# Editing a minibinder against a Rhodobacterales DUF309 protein

The starting design is a helical minibinder of 67 residues, modelled with its second helix lying against a DUF309 domain-containing protein from Rhodobacterales.

Target sequence, possibly one domain of the full protein: MAWTGPLTLPPEPYFPGQNTRPSETYFAPFKAGVSGGVGELEECAAFSAGLSAFGERYYWEAHEFWEPVWMALPQNSVEKLFLRGLIQLANAGLKARMGKDGAALRILKLADAALAEALVRAGDAPILGMSRGAVQGLRRQAIEDSASIVHYDA

Starting binder: MSAEELIRKYGIDRYEIRDLVMFYMMDEDEADREELISLLMRKYGISGEDARELARQEIAEYRRRRQ

On that helix, Met22 rests on the target's Trp60 and His63, while Phe23 and Met26 lie side by side against a stretch that includes the target's Leu94, Lys95 and Ile107. The binder's Tyr15, Asp19 and Leu20 meet a target loop bearing Tyr14, Pro16 and Arg21. Further along the binder, Asp27, Asp29 and Asp32 pair with the target's Arg106, and Glu35 with its Lys100.

All structures and outcomes here are model predictions, and none has been checked by experiment. Each step makes one edit to the parent, meaning the best design so far.

## Step 1: M26F

With M26F, on the binder's second helix, predicted affinity rises. Methionine lies against the target's Asn91, Lys95 and Ile107. Phenylalanine keeps those contacts, reaches His63 and Leu94, and adds a hydrogen bond to Gln88 involving the backbone. A broad, rigid ring probably fills this space more fully than a thin, flexible chain. The edit is carried forward.

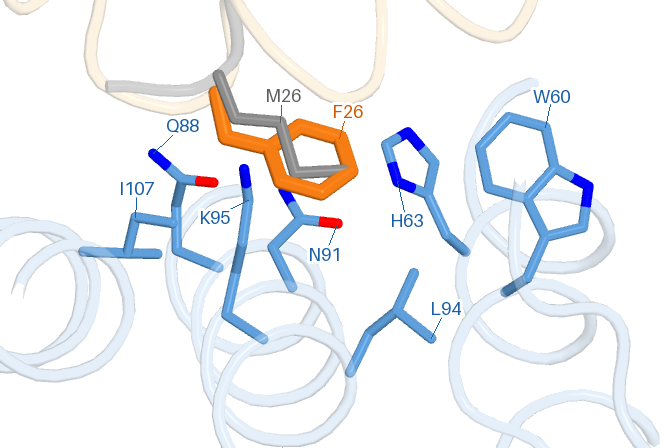
M26F, with the old side chain gray, the new one orange and target residues, including His63, Leu94 and Ile107, blue. These views use one predicted model apiece and draw its polar contacts as dashes; the description keeps to bonds found in a majority of the models.

## Step 2: F23A

Predicted affinity falls sharply with F23A, one helical turn away. The parent's ring sits among the target's Pro16, Leu94, Lys95, Met98 and Lys100. With alanine, the model finds no reliable placement for the binder. A methyl group cannot span that surface, which suggests the ring anchors the helix.

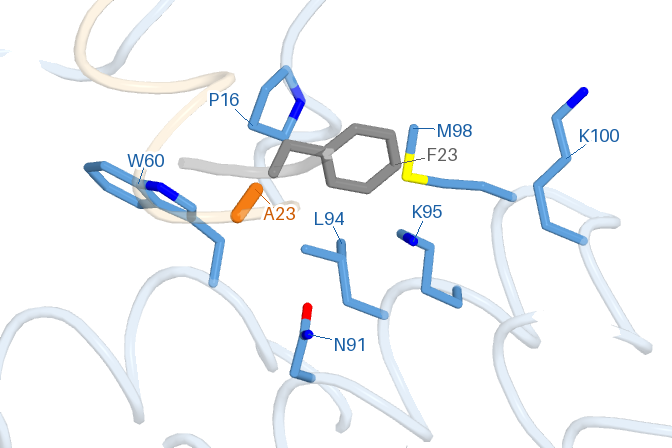
F23A beside the target's Pro16, Leu94, Lys95 and Met98.

## Step 3: R66H

R66H, near the end of the binder's fourth helix, leaves predicted affinity about level. Arginine forms a salt bridge with the target's Glu67, and histidine hydrogen-bonds to the same residue. One polar contact appears to substitute for the other, and the parent keeps arginine.

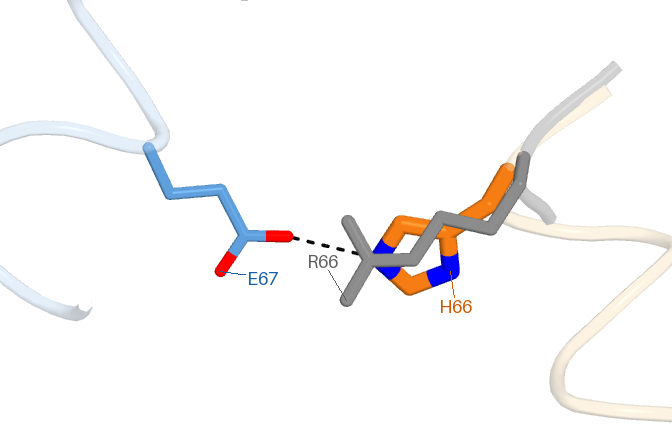
R66H with the target's Glu67.

## Step 4: E16W

E16W, early in the second helix, lowers predicted affinity. Glutamate only grazes the target's Gly17, whereas tryptophan lies against Trp70 and Met71 in a shifted pose. The binder's Asp32 gains a salt bridge to the target's Lys95, but Met22 leaves the target's His63, and Phe26 loses Leu94 and Gln88. The new packing seems to cost more at the centre than it earns.

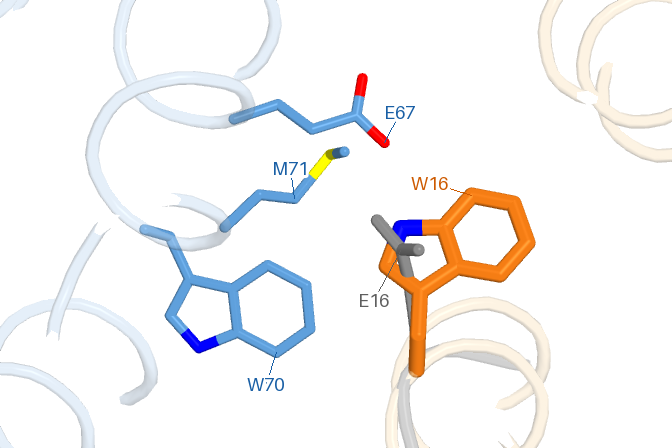
E16W near the target's Trp70 and Met71, with the old binder overlaid on the new pose.

## Step 5: F26Y

Adding a hydroxyl through F26Y makes predicted affinity fall. The binder adopts a different pose, in which tyrosine retains the target's Lys95 and Ile107 and makes a backbone hydrogen bond with Arg106. Phenylalanine's contacts with His63, Gln88, Asn91 and Leu94 are gone. A polar tip may be hard to accommodate where the ring sat.

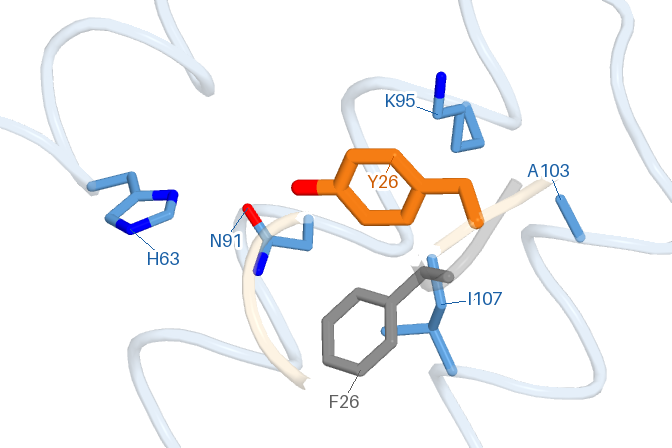
F26Y with the target's His63, Lys95 and Ile107, the old binder superposed on the new pose.

## Step 6: F23N

F23N brings a large fall in predicted affinity. The binder sits differently, and the ring's packing from the target's Pro16 across to Lys100 gives way to a backbone hydrogen bond with Asn91. Like alanine, the small polar amide apparently cannot replace a broad hydrophobic face.

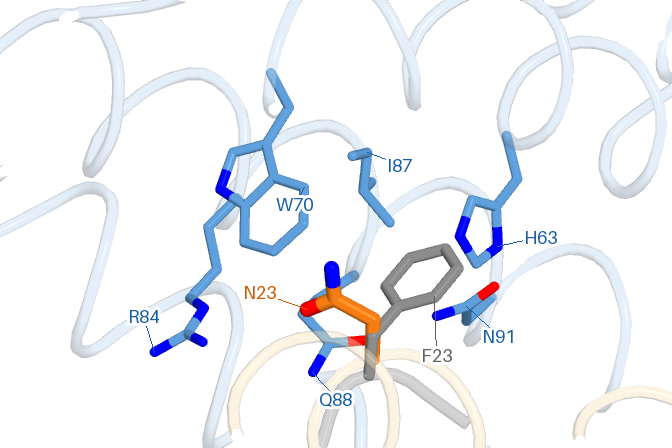
F23N near the target's Gln88 and Asn91, with the old binder laid over the new pose.

## Step 7: D32V

Predicted affinity drops steeply with D32V, on the third helix. Aspartate pairs with the target's Arg106, while valine finds no lasting partner. The pose shifts, and the binder's Phe26 loses the target's Gln88, Leu94 and Lys95. The salt bridge may therefore help hold the neighbouring ring in place.

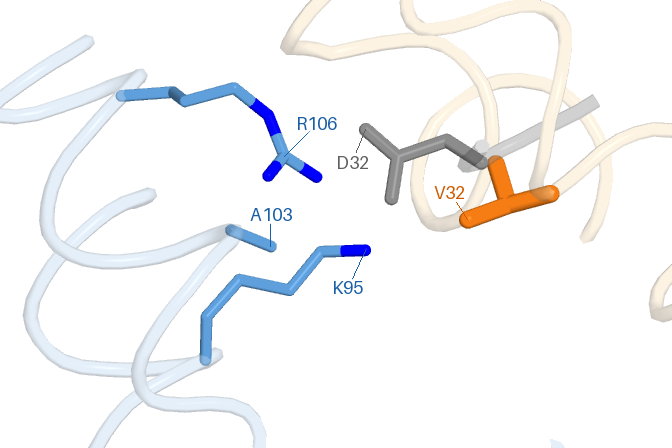
D32V beside the target's Lys95, Ala103 and Arg106.

## Step 8: D27Q

For D27Q, in the loop after the second helix, predicted affinity falls. Aspartate lies against the target's Arg106 and Ile107 and forms a salt bridge with the arginine. Neutral glutamine merely brushes Lys95 in a different pose. The lost charge is a likely cause, although the longer side chain could also matter.

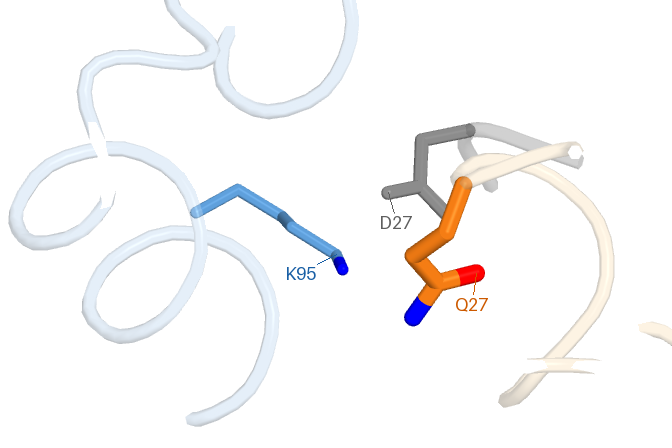
D27Q and the target's Lys95, with the old binder overlaid on the new pose.

## Step 9: D32L

D32L lowers predicted affinity, though less than valine does. Leucine gives up the salt bridge to the target's Arg106 and scarcely reaches Lys95. As the pose shifts, the binder's Asp19 loses its hydrogen bond to the target's Tyr14, and Phe26 leaves His63 and Leu94. Hydrophobic side chains seem poorly suited to this positively charged patch.

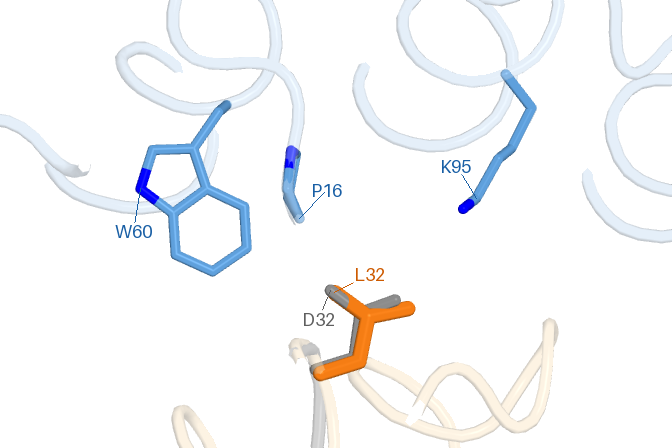
D32L with the target's Pro16, Trp60 and Lys95, the old binder superposed on the new pose.

## Step 10: F26W

Predicted affinity holds roughly steady with F26W. Tryptophan keeps phenylalanine's packing against the target's His63, Asn91, Leu94, Lys95 and Ile107, adding Trp60 but dropping the hydrogen bond to Gln88. There seems to be room for a larger ring, so bulk alone is unlikely to explain the tyrosine result. Phenylalanine stays.

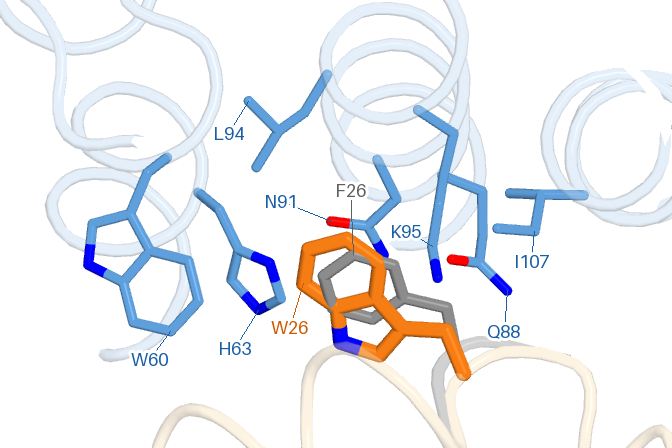
F26W among the target's Trp60, His63, Leu94 and Ile107.

## Step 11: R18K

R18K, on the second helix, makes little difference to predicted affinity. Arginine pairs with the target's Glu24 but also lies near the like-charged Arg21. Lysine has no persistent contact with the target. Losing an attraction and a repulsion together may come out even, and the edit is not kept.

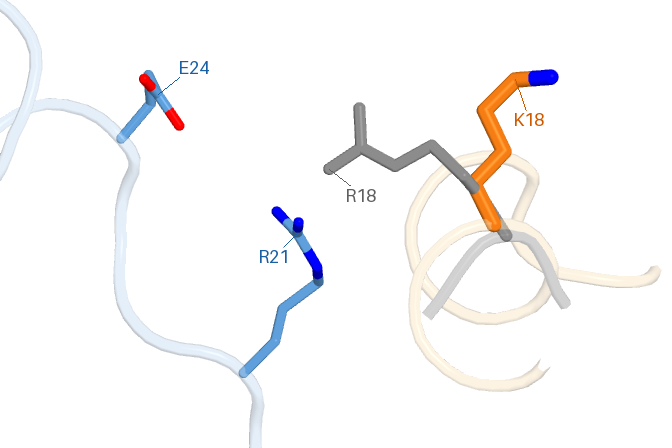
R18K near the target's Arg21 and Glu24.

## Step 12: D19N

With D19N, also on the second helix, predicted affinity falls a long way. Aspartate hydrogen-bonds to the target's Tyr14, rests on Tyr14 and Trp60, and pairs with Arg21. The asparagine variant cannot be placed with confidence. A side chain of this size may need its charge to be tolerated here, but without a dependable pose that remains a guess.

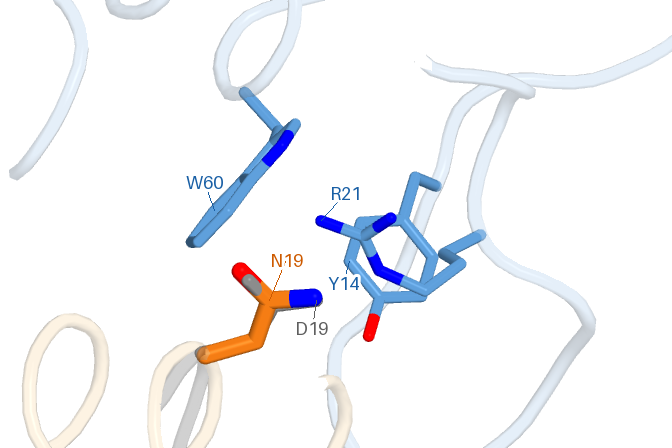
D19N beside the target's Tyr14, Arg21 and Trp60, with the variant laid over the earlier design's pose.

## Step 13: F26I

F26I causes predicted affinity to fall. The pose changes, and of all the target residues that phenylalanine touches, isoleucine retains only Ile107. Hydrophobicity alone appears insufficient: a short, branched side chain lacks the reach and flat face of phenylalanine or tryptophan.

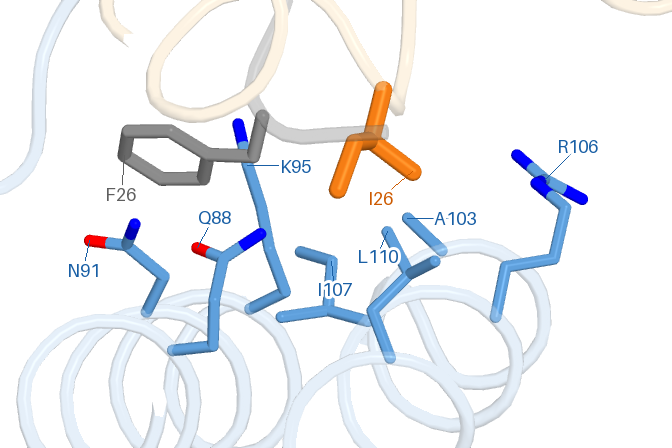
F26I with the target's Asn91, Lys95 and Ile107.

## Step 14: M22F

Predicted affinity falls heavily with M22F, in the middle of the second helix. Methionine lies against the target's Trp60 and His63, while the phenylalanine variant yields no trustworthy pose. The same substitution helps at position 26, but here a rigid ring may be unable to fit where methionine can bend.

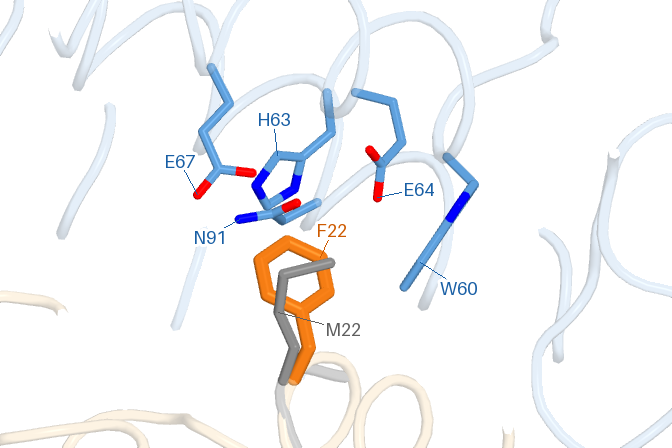
M22F near the target's Trp60, His63 and Glu64, with the variant overlaid on the earlier design's pose.

## Step 15: D32E

D32E raises predicted affinity. Glutamate preserves aspartate's salt bridge with the target's Arg106 and adds one with Lys95. The extra methylene probably lets the carboxylate reach both. Together with valine and leucine, this points to a need for negative charge, best supplied on the longer side chain. The new parent carries M26F and D32E.

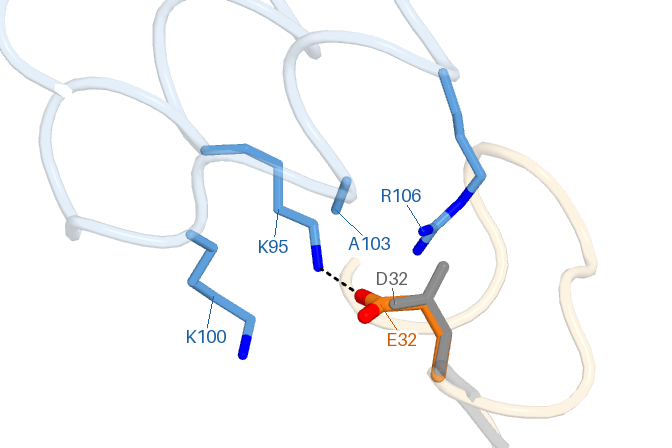
D32E with the target's Lys95, Lys100 and Arg106.

## Step 16: Y15W

Y15W, near the start of the second helix, leaves predicted affinity essentially unchanged. Both rings rest on the target's Arg21, and tryptophan also reaches Glu24. The binder's Arg18 gains a salt bridge to the target's Glu64 but comes close to Arg21. These peripheral changes seem to bring no net benefit, so tyrosine remains.

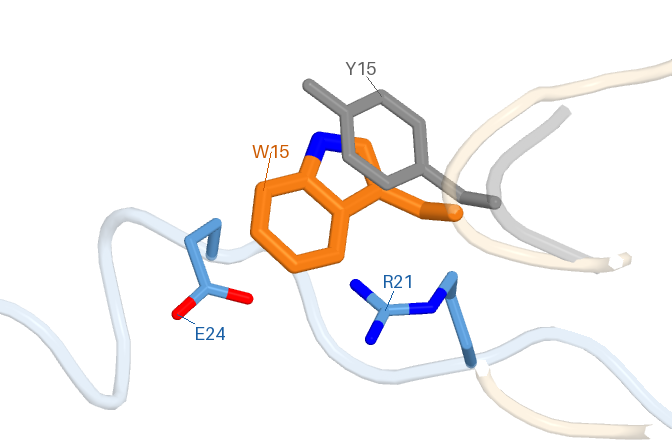
Y15W beside the target's Arg21 and Glu24.

## Step 17: D19G

Predicted affinity rises with D19G. Aspartate's bonds to the target's Tyr14 and Arg21 disappear, as does its unfavourable proximity to Glu64. Glycine only skims Trp60 and Glu64, and the pose shifts. The binder's Glu16, Leu20 and Met22 now rest on the target's Arg21, Trp60 and Glu64, respectively. In exchange, Tyr15 leaves Arg21, Met22 leaves Trp60, and Phe23 loses a backbone hydrogen bond with Lys95.

Removing the side chain probably lets the helix settle into a better fit. Charge relief alone is an unlikely explanation, because asparagine is also neutral and fares far worse, albeit in an earlier parent. It keeps aspartate's bulk without the salt bridge, whereas glycine frees the space. D19G joins the parent.

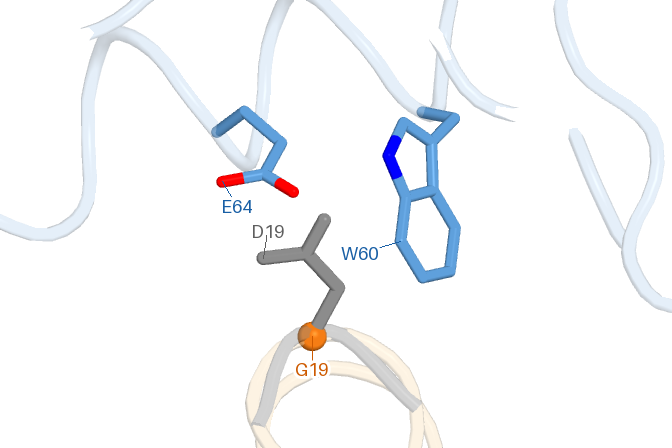
D19G with the target's Trp60 and Glu64, the old binder superposed on the new pose.

## Step 18: R66Y

With R66Y, predicted affinity falls. In this parent, arginine rests on the target's Trp70, close to the like-charged Arg84. Tyrosine lies against both, which looks favourable locally. Elsewhere, the binder's Asp13 pairs with the target's Arg21, and Phe23 gains backbone hydrogen bonds with Asn91 and Lys95. However, Met22 loses the target's Glu64, and Phe26 loses His63 and Trp70. That lost central packing may outweigh the gains, although histidine was tolerated at position 66 in the earlier pose.

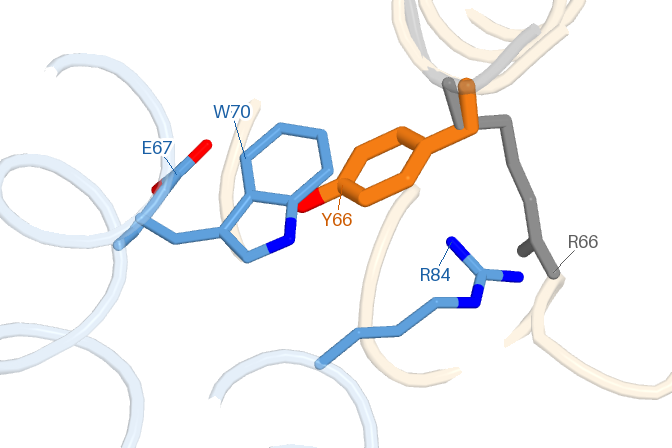
R66Y near the target's Glu67, Trp70 and Arg84, with the old binder laid over the new pose.

## Step 19: R65Q

R65Q, also on the fourth helix, sends predicted affinity sharply down. Arginine hardly touches the target's Met71, and glutamine hardly touches Trp70. The binder's Asp13 gains the target's Arg21, and Phe23 gains contacts with Lys95 and Met98, while Met22 and Phe26 suffer the same losses as with R66Y. These contacts do not explain why the fall is so large.

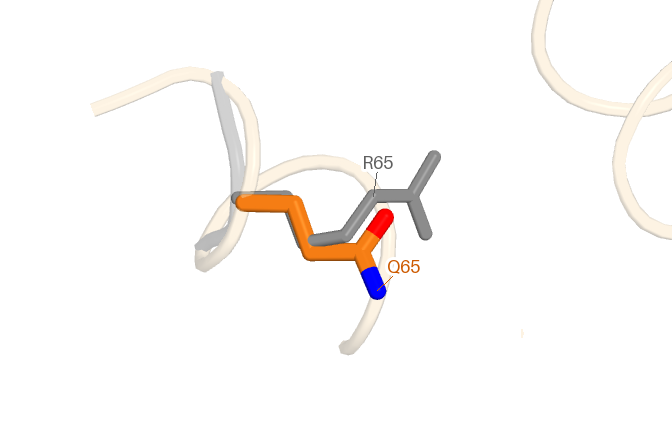
R65Q, with the old binder overlaid on the new pose and no target residue near enough to draw.

## The resulting design

The best design combines M26F, D32E and D19G. Its predicted affinity is far above that of the start, and its interface is modelled with confidence.

Final binder: MSAEELIRKYGIDRYEIRGLVMFYMFDEDEAEREELISLLMRKYGISGEDARELARQEIAEYRRRRQ

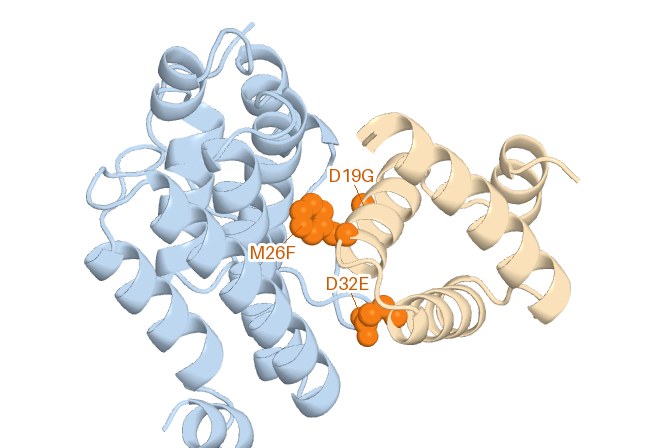
The whole final complex, with the target pale blue, the binder pale orange and the changed positions (M26F, D32E and D19G) as orange spheres.

## What this target wants from a binder

The predictions favor phenylalanine at binder positions 23 and 26. In the final pose, Phe23 lies against the target's Pro16, Trp60, Asn91, Leu94 and Lys95. Phe26 has moved to His63, Trp70, Arg84, Ile87 and Gln88, so its substitutions describe an earlier seating, where tryptophan is tolerated and tyrosine and isoleucine are not. On the same helix, the models prefer flexible methionine at 22 and glycine at 19.

Beside this packing, they favor acidic side chains facing the target's basic patch. Glu32 bridges the target's Lys95 and Arg106, while the unedited Asp29 and Glu35 pair with Arg106 and Lys100. Asp27, now hydrogen-bonded to the target's Gln88 and Asn91, is also worth keeping.

The predictions argue against small residues at binder position 23, phenylalanine at 22, asparagine at 19, glutamine at 27 and hydrophobic residues at 32. At the edges, they discourage tryptophan at 16 and tyrosine at 66, whose new contacts coincide with lost central packing, and they favor retaining Arg65 despite its slight contact.